User: The target is the surface glycoprotein CD59 homolog of Saimiriine herpesvirus 2.

Target sequence: LQCYNCSHSTMQCTTSTSCTSNLDSCLIAKAGSGVYYRCWKFDDCSFKRISNQLSETQLKYHCCKKNLCNVNKGIEN

Starting antibody Fv, numbered sequentially along each chain: VH: QVQLVQSGAEVKKPGASVKVSCKASGYTFTQYNIHWVRQAPGQGLEWMGYIDPFDGDTKYNEKFKGKATMTSDTSASTAYMELSSLRSDDTAVYYCARSTMTYYDFDYWGQGTTVTVSS VL: DIVMTQSPSTLSASVGDRVTITCKASQSVRDWLAWYQQKPGKAPKLLISDATSLQSGVPSRFSGSGSGTEFTLTISSLQPDDFATYFCQQDDPTPLTFGQGTKLEIK

Folding the sequences together gives this model.
Amino acid sequence: LQCYNCSHSTMQCTTSTSCTSNLDSCLIAKAGSGVYYRCWKFDDCSFKRISNQLSETQLKYHCCKKNLCNVNKGIEN
Amino acid sequence: QVQLVQSGAEVKKPGASVKVSCKASGYTFTQYNIHWVRQAPGQGLEWMGYIDPFDGDTKYNEKFKGKATMTSDTSASTAYMELSSLRSDDTAVYYCARSTMTYYDFDYWGQGTTVTVSS
Amino acid sequence: DIVMTQSPSTLSASVGDRVTITCKASQSVRDWLAWYQQKPGKAPKLLISDATSLQSGVPSRFSGSGSGTEFTLTISSLQPDDFATYFCQQDDPTPLTFGQGTKLEIK
């Protein structure tokens, strides 16, 4: 599985990586500080797990299971 | 159970404005985008834009910039679209529909709001 | 803007027929394509996402195929409930665009 992987950005993420086999999804998470792009375990796609790992208290997030699916369409023109 | 319920039909004169509401229930309102899609009588579907209720971000189809204004009220789980300076060719059914952050296909739609603009 | 062109515009068929509707994008949309069914006076209903993924509750006689610029919706054995208008929609990139629709009528 390929996912976009940017540590923290207000800009378009163009860096991708191959996920390790235990990370079966791509995460996109919007927070006040920017947008996160990660390989992620689908079972950990919850507010509590994401909030803890990213140290963010306000989150909008989605996990998806296709290559490079964690795009931010708000800025990817 | 996810549901989007829109405000009722409107009849307006040219030059007026109209504000259509879309009340969401059955899910966390800020976790999805709300899109607006119009369908003129006997015509296909036309995407107008969306609002992200999480932060109020909007994106408009260029065709509708200056015509449509999209807002939301998170405390009421409601999205709004206001159409200004109405013309007869603004007569259409206006739908709200939700999407995830990344897949802008629409798994749930409002029932539609008919806006009729006539003299 | 990506132009989505459906063919045919109108299709007449009988119950039990296998029908095929095509959708052509003016440039590649990868597999980021959805199919909707719309009956008169009602909102569209999502049938297929990601070109091939059948939505929950949609009968297995519906299937989608294709990638890039050409996509197909197939109904393997047409039922009375399937007479409707069908739209394709791309979601890569914005503005999101729909095909002009294919009206499926009883023959």
């Amino acid at each position: 599985l390929q996912c976009y992987n940017c540590s923290h950005s207000t800009m378009q993420c163009t860096t991708s990586t191959s996920c390790t086999s235990n990370l079966d999804s791509c995460l996109i998470a919007k927070a006040g500080s920017g947008v996160y792009y990660r390989c992620w375990k689908f079972d950990d796609c919850s507010f509590k797990r994401i909030s803890n790992q990213l140290s963010e208290t306000q989150l909008k997030y989605h996990c998806c299971k296709k290559n490079l699916c964690n795009v931010n369409k708000g800025i990817e023109n | 159970q996810v549901q989007l319920v829109q405000s009722g039909a409107e009849v307006k004169k040219p030059g007026a404005s109209v504000k259509v509401s879309c009340k969401a229930s059955g899910y966390t309102f800020t976790q999805y985008n709300i899109h607006w899609v119009r369908q003129a009588p006997g015509q296909g579907l036309e995407w107008m834009g969306y609002i992200d209720p999480f932060d109020g971000d909007t994106k408009y189809n260029e065709k509708f910039k200056g015509k449509a204004t999209m807002t939301s009220d998170t405390s009421a789980s409601t999205a709004y679209m206001e159409l200004s300076s109405l013309r007869s060719d603004d007569t259409a059914v206006y739908y709200c529909a939700r999407s995830t952050m990344t897949y802008y296909d629409f798994d749930y739609w409002g029932q539609g709001t008919t806006v009729t603009v006539s003299s | 803007d990506i132009v989505m062109t459906q063919s045919p515009s109108t299709l007449s068929a009988s119950v039990g027929d296998r029908v095929t509707i095509t959708c052509k994008a003016s440039q590649s949309v990868r597999d980021w394509l959805a199919w909707y069914q719309q009956k008169p006076g009602k909102a569209p209903k999502l049938l297929i996402s990601d070109a091939t993924s059948l939505q929950s509750g949609v009968p297995s006689r519906f299937s989608g195929s294709g990638s890039g610029t050409e996509f197909t919706l197939t109904i393997s054995s047409l039922q009375p409930d399937d007479f409707a208008t069908y739209f394709c929609q791309q979601d890569d990139p914005t503005p999101l665009t729909f095909g002009q629709g294919t009206k499926l009528e009883i023959k």

Expert: Every structure and outcome discussed here is a computational prediction, not a measurement.

User: The first candidate has isoleucine in place of heavy Met101, which rests against target Ile28, Lys60 and Tyr61. What happens?

Expert: The modelled interface is essentially unchanged, so the starting design remains the baseline. Isoleucine meets the same residues, suggesting that either hydrophobic side chain fits.

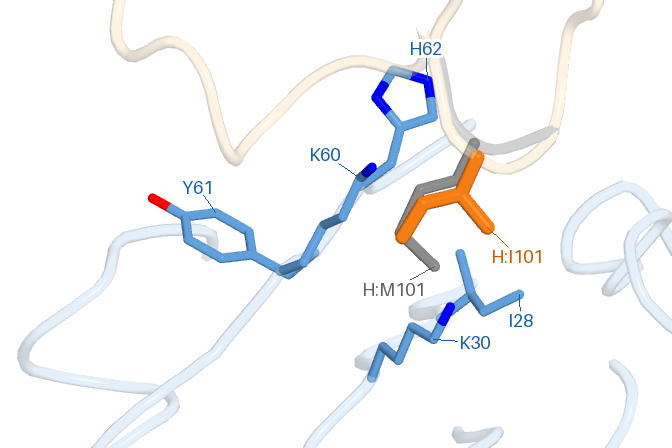
Isoleucine (orange) in place of heavy Met101 (gray), with target Ile28, Lys60 and Tyr61 (blue). Dashes in these pictures mark polar contacts in a single prediction; only those that persist from model to model count as bonds in the text.

User: What about glutamine in place of heavy Met101, aspartate in place of heavy Tyr103, leucine in place of heavy Tyr104 and lysine in place of light Thr94? The tyrosines cover target Cys64, Cys69 and Lys73; the threonine has no stable partner.

Expert: The modelled interface deteriorates. Light Lys94 forms a salt bridge with target Glu76, but the glutamine leaves target Ile28 and the aspartate leaves the cysteines. Lost hydrophobic packing may outweigh the gain.

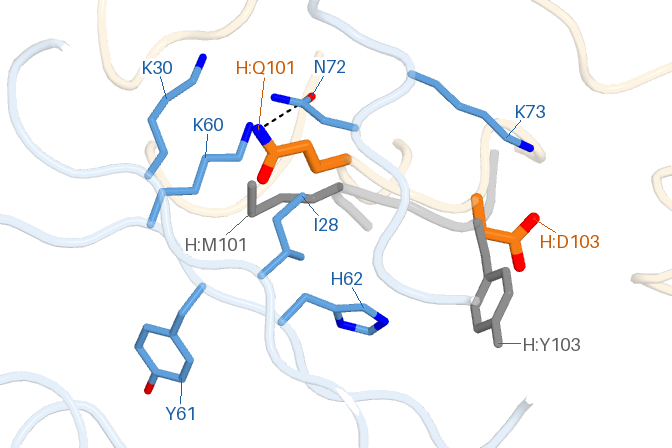
Glutamine and aspartate at heavy 101 and 103, with target Ile28, Lys60, Asn72 and Lys73.

User: And tryptophan in place of heavy Asp52, which forms salt bridges with target Lys30 and Lys60?

Expert: The modelled interface deteriorates sharply, and the antibody cannot be placed reliably. A bulky, neutral ring probably cannot substitute for a small acid between lysines.

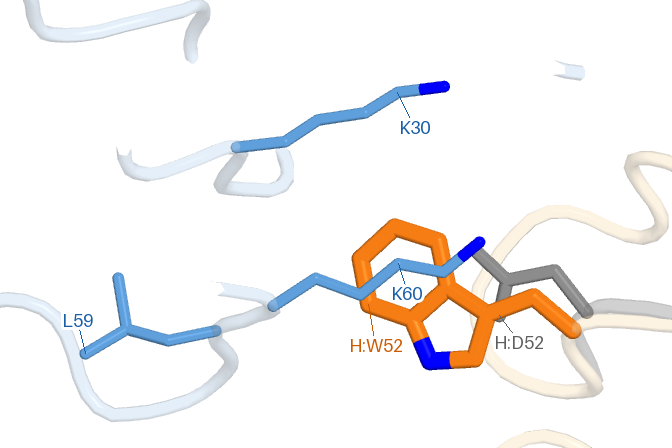
Tryptophan at heavy 52, with target Lys30, Leu59 and Lys60 and the old binder overlaid on the new pose.

User: Heavy Asn33 hydrogen-bonds to target Lys60. How does glutamine fare in its place?

Expert: The modelled interface deteriorates. Glutamine only grazes the lysine, so its extra length may misplace the amide.

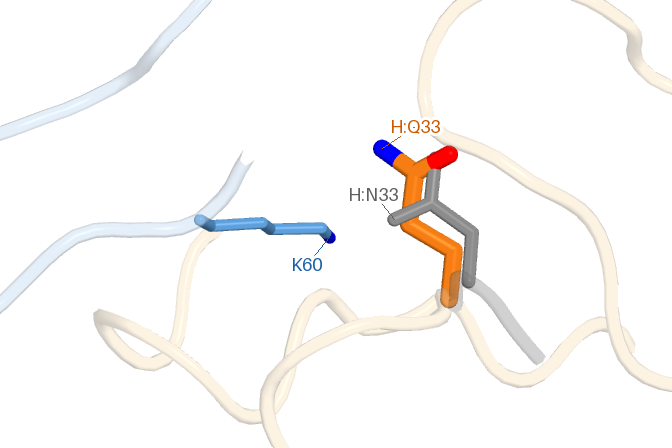
Glutamine at heavy 33, with target Lys60.

User: Next is serine in place of heavy Thr102, which touches target Ile28 and Asn70 and bonds through its backbone to target Lys73.

Expert: The modelled interface improves, and this becomes the baseline. Serine keeps that bond and adds hydrogen bonds to the backbone of target Cys69 and Val71. Shedding the methyl group probably lets the hydroxyl settle against this loop.

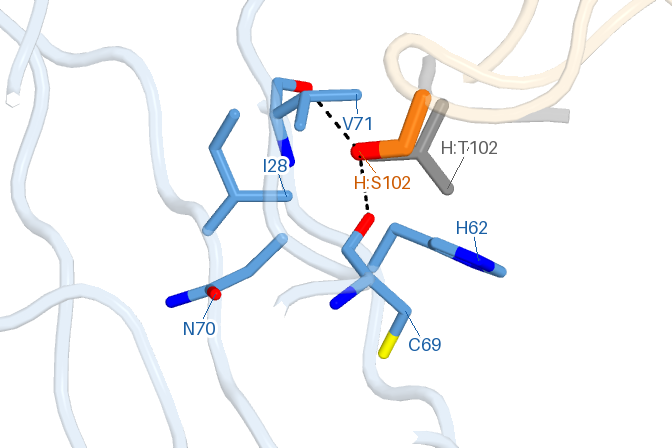
Serine at heavy 102, with target Cys69, Asn70 and Val71.

User: Suppose the heavy chain takes asparagine in place of Gln31, tyrosine in place of Asn33, serine in place of Thr100 and threonine in place of Ser102. The outgoing residues contact target Leu59 through His62 and the loop around target Val71.

Expert: The modelled interface deteriorates severely, leaving no trustworthy pose. Several hydrogen bonds may be disrupted together, but no single mutation can be blamed.

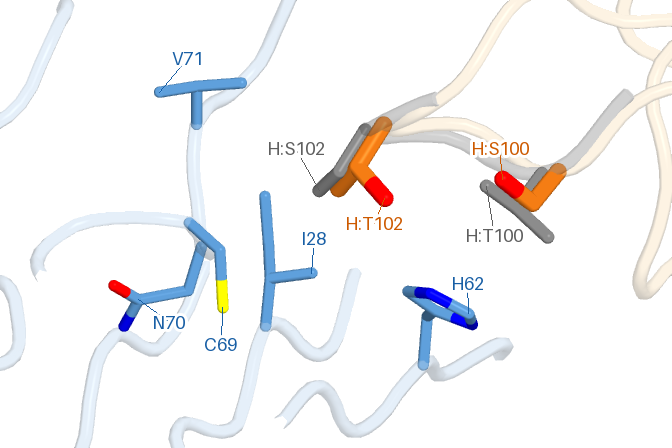
Threonine and serine at heavy 102 and 100, with target His62, Cys69 and Val71.

User: What does glutamine in place of heavy Met101 do alone? The methionine now lies against target Ile28, Lys30 and Lys60.

Expert: The modelled interface deteriorates greatly, and the pose becomes uncertain. Since isoleucine is tolerated, polarity is the likely problem: this patch, including the lysines' hydrocarbon stems, seems to prefer a nonpolar partner.

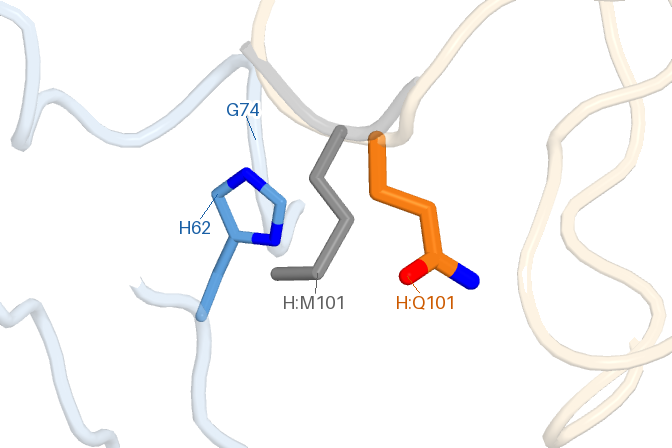
Glutamine at heavy 101, with target His62 and Gly74 and the old binder overlaid on the new pose.

User: And isoleucine in place of heavy Phe54, which covers target Lys30, Gln58, Leu59 and Lys60?

Expert: Here the modelled interface deteriorates badly, with no dependable placement. Hydrophobicity alone seems insufficient; the broad, flat ring probably spans a surface that isoleucine cannot.

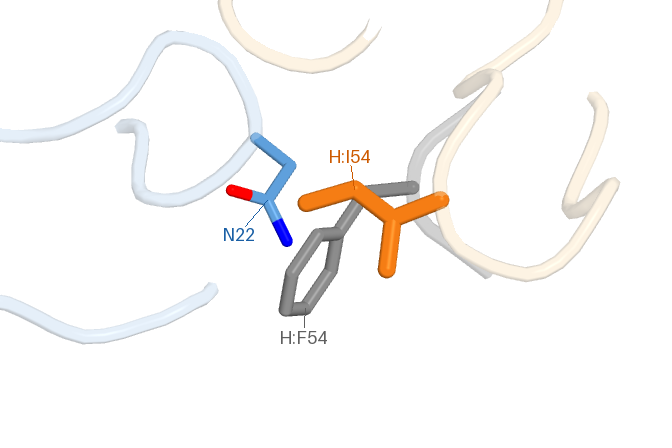
Isoleucine at heavy 54, with target Asn22 and the old binder overlaid on the new pose.

User: How about aspartate in place of heavy Tyr50, which just brushes target Lys73 and Gly74?

Expert: The modelled interface improves, giving a new baseline. Aspartate makes no lasting contact, but heavy Lys59 now engages those residues, and the backbone of heavy Tyr32 bonds to target Lys60. The benefit looks indirect, perhaps from extra room or negative charge near a lysine-rich surface.

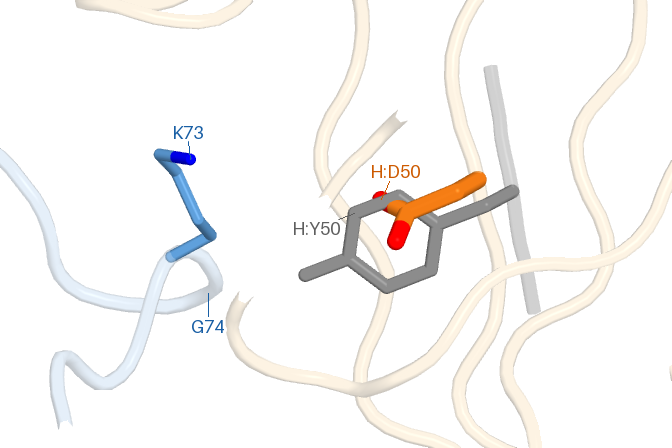
Aspartate at heavy 50, with target Lys73 and Gly74.

User: Now the heavy chain gets aspartate in place of Asn33, isoleucine in place of Met101, threonine in place of Ser102 and phenylalanine in place of Tyr104. Their current target partners include Ile28, Lys60, Val71 and Lys73.

Expert: The modelled interface deteriorates steeply. Aspartate forms a salt bridge with target Lys60, but isoleucine misses target Lys60 and Tyr61, and threonine lacks the bond to target Val71. The charge pair apparently cannot offset the combined losses.

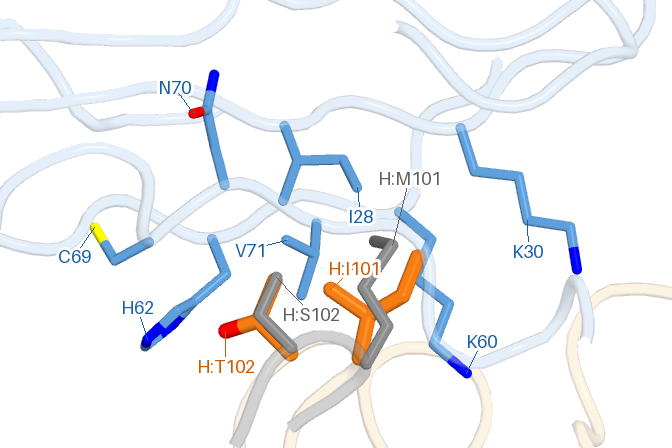
Isoleucine and threonine at heavy 101 and 102, with target Ile28, Lys60 and Val71.

User: Consider glutamate in place of heavy Gln31, leucine in place of heavy Ser102, glutamine in place of light Asp91 and asparagine in place of light Pro93. The proline skims target Glu76; the others bond to target Leu59, Tyr61, Val71 and Lys73.

Expert: The modelled interface deteriorates drastically, and no reliable pose emerges. Leucine may crowd the target loop, and glutamine cannot keep the salt bridge to target Lys73, though these effects are not separated.

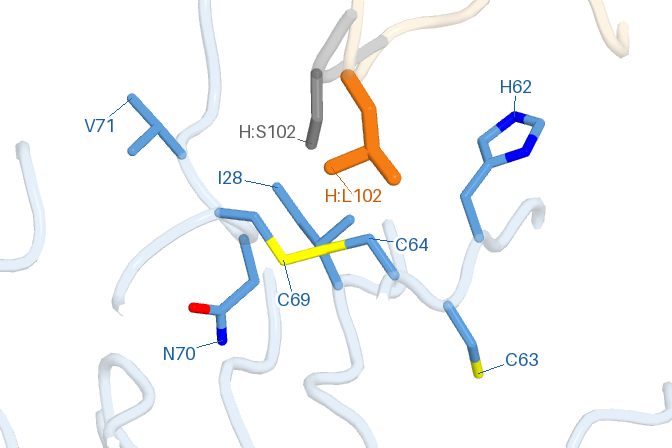
Leucine at heavy 102, with target His62, Cys69 and Val71.

User: What of glutamine in place of heavy Thr100, which leans on target His62?

Expert: The modelled interface deteriorates. Glutamine gains a hydrogen bond to the histidine, but heavy Met101 and Ser102 lose their backbone bonds to target Lys73. The longer side chain probably displaces the antibody loop.

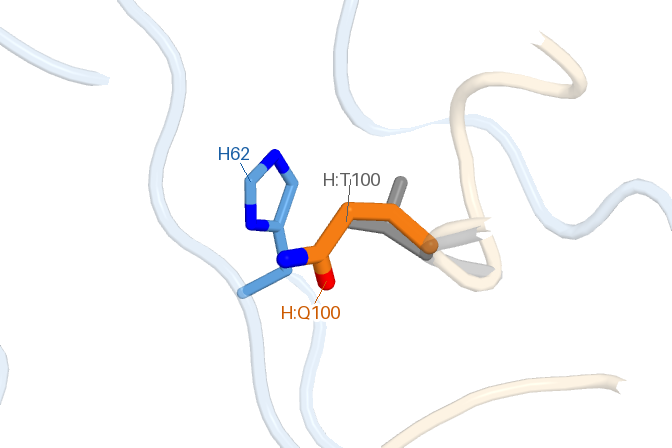
Glutamine at heavy 100, with target His62.

User: And threonine in place of heavy Ser102 by itself? The serine bonds to target Val71 and Lys73.

Expert: With this reversal the modelled interface deteriorates. Threonine bonds to target His62 instead of Val71, supporting the idea that serine fits the target loop better.

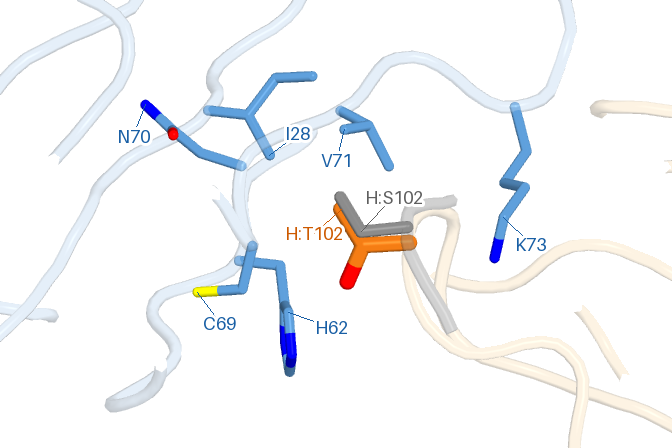
Threonine at heavy 102, with target His62, Val71 and Lys73.

User: Light Asp31 forms a salt bridge with target Lys66. What happens with tyrosine in its place?

Expert: The modelled interface deteriorates sharply, with the pose too uncertain to read. Losing the charge pair is a plausible cause, as is the added bulk.

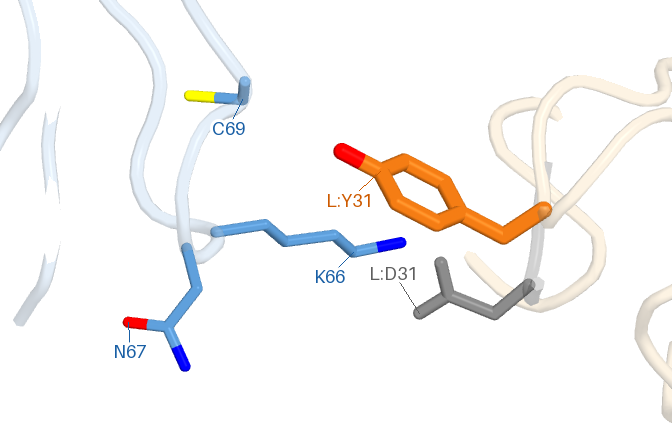
Tyrosine at light 31, with target Lys66, Asn67 and Cys69.

User: Another candidate has asparagine in place of heavy Gln31, tryptophan in place of heavy Met101, aspartate in place of heavy Tyr103 and methionine in place of light Thr94. The heavy residues meet the target's strands, and the threonine now bonds to target Glu76.

Expert: The modelled interface deteriorates severely, yielding no credible placement. Tryptophan may be too large and aspartate too polar, but their individual effects are unknown.

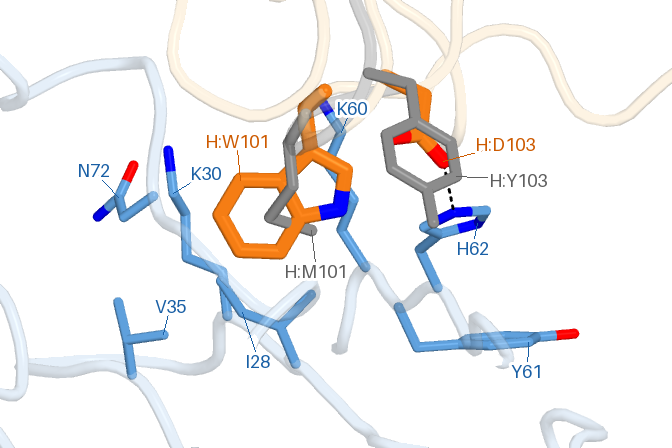
Tryptophan and aspartate at heavy 101 and 103, with target Ile28, Lys60 and His62.

User: Take isoleucine in place of heavy Met101 and, in the light chain, serine in place of Thr52, isoleucine in place of Asp92 and arginine in place of Pro93. The methionine covers the patch around target Ile28, the proline grazes target Glu76, and the others lack stable contacts.

Expert: The modelled interface improves, and all four mutations enter the baseline. Heavy Ile101 keeps methionine's contacts, light Ile92 and Arg93 only brush target Lys73 and Glu76, and light Asp91 loses its salt bridge. These contacts do not explain the gain, though a less negative light chain near target Glu76 might help.

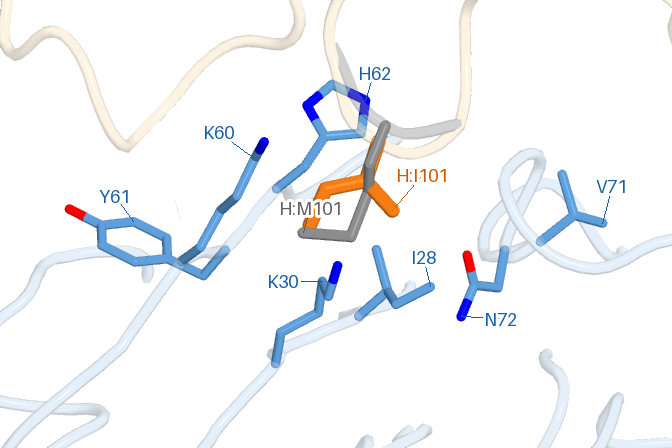
Isoleucine at heavy 101, with target Ile28, Lys30, Lys60 and Tyr61.

User: On this baseline, what about glutamine in place of heavy Asn33, which still bonds to target Lys60?

Expert: The modelled interface deteriorates greatly. Glutamine keeps the hydrogen bond, but heavy Gln31 and Ile101 lose their packing against that lysine, suggesting that the longer side chain disturbs its neighbours.

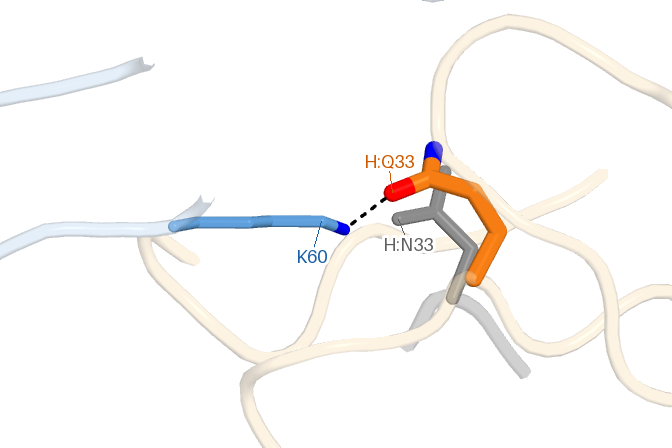
Glutamine in place of heavy Asn33, with target Lys60.

User: Which design is best overall?

Expert: The one with heavy Asp50, Ile101 and Ser102 and light Ser52, Ile92 and Arg93. Its modelled interface improves greatly on the start and is confidently predicted.

Its sequence: VH: QVQLVQSGAEVKKPGASVKVSCKASGYTFTQYNIHWVRQAPGQGLEWMGDIDPFDGDTKYNEKFKGKATMTSDTSASTAYMELSSLRSDDTAVYYCARSTISYYDFDYWGQGTTVTVSS VL: DIVMTQSPSTLSASVGDRVTITCKASQSVRDWLAWYQQKPGKAPKLLISDASSLQSGVPSRFSGSGSGTEFTLTISSLQPDDFATYFCQQDIRTPLTFGQGTKLEIK

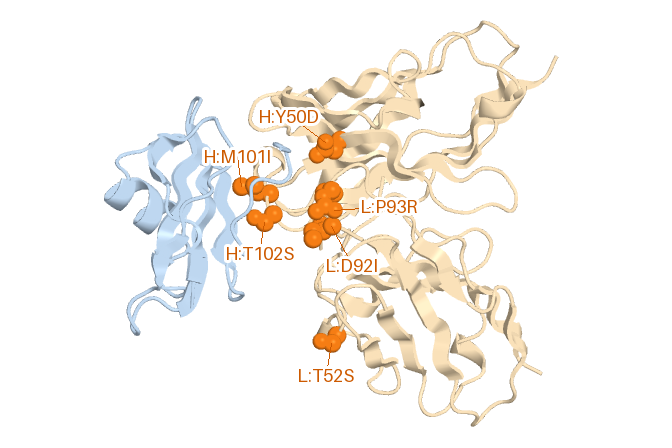
The final complex, with the target pale blue, the binder pale orange and side chains that differ from the start as orange spheres.

User: What does this target want from a binder?

Expert: The predictions favor acids facing its lysines: heavy Asp52 and Asp55 at the target's Lys30 and Lys60 patch, and light Asp31 and Asp50 at target Lys66. Along the target's strands, they favor an aromatic ring at heavy 54 and methionine or isoleucine at heavy 101. Heavy Gln31 and Tyr103 also engage these strands, though neither is tested alone.

Compact polar residues do best at heavy Asn33, Thr100 and Ser102, with the serine bonding to the target's backbone. At the rim, aspartate is preferred to tyrosine at heavy 50.

The predictions argue against trading paired acids for bulky rings, making heavy 101 polar, or enlarging the compact residues, even when that adds a hydrogen bond.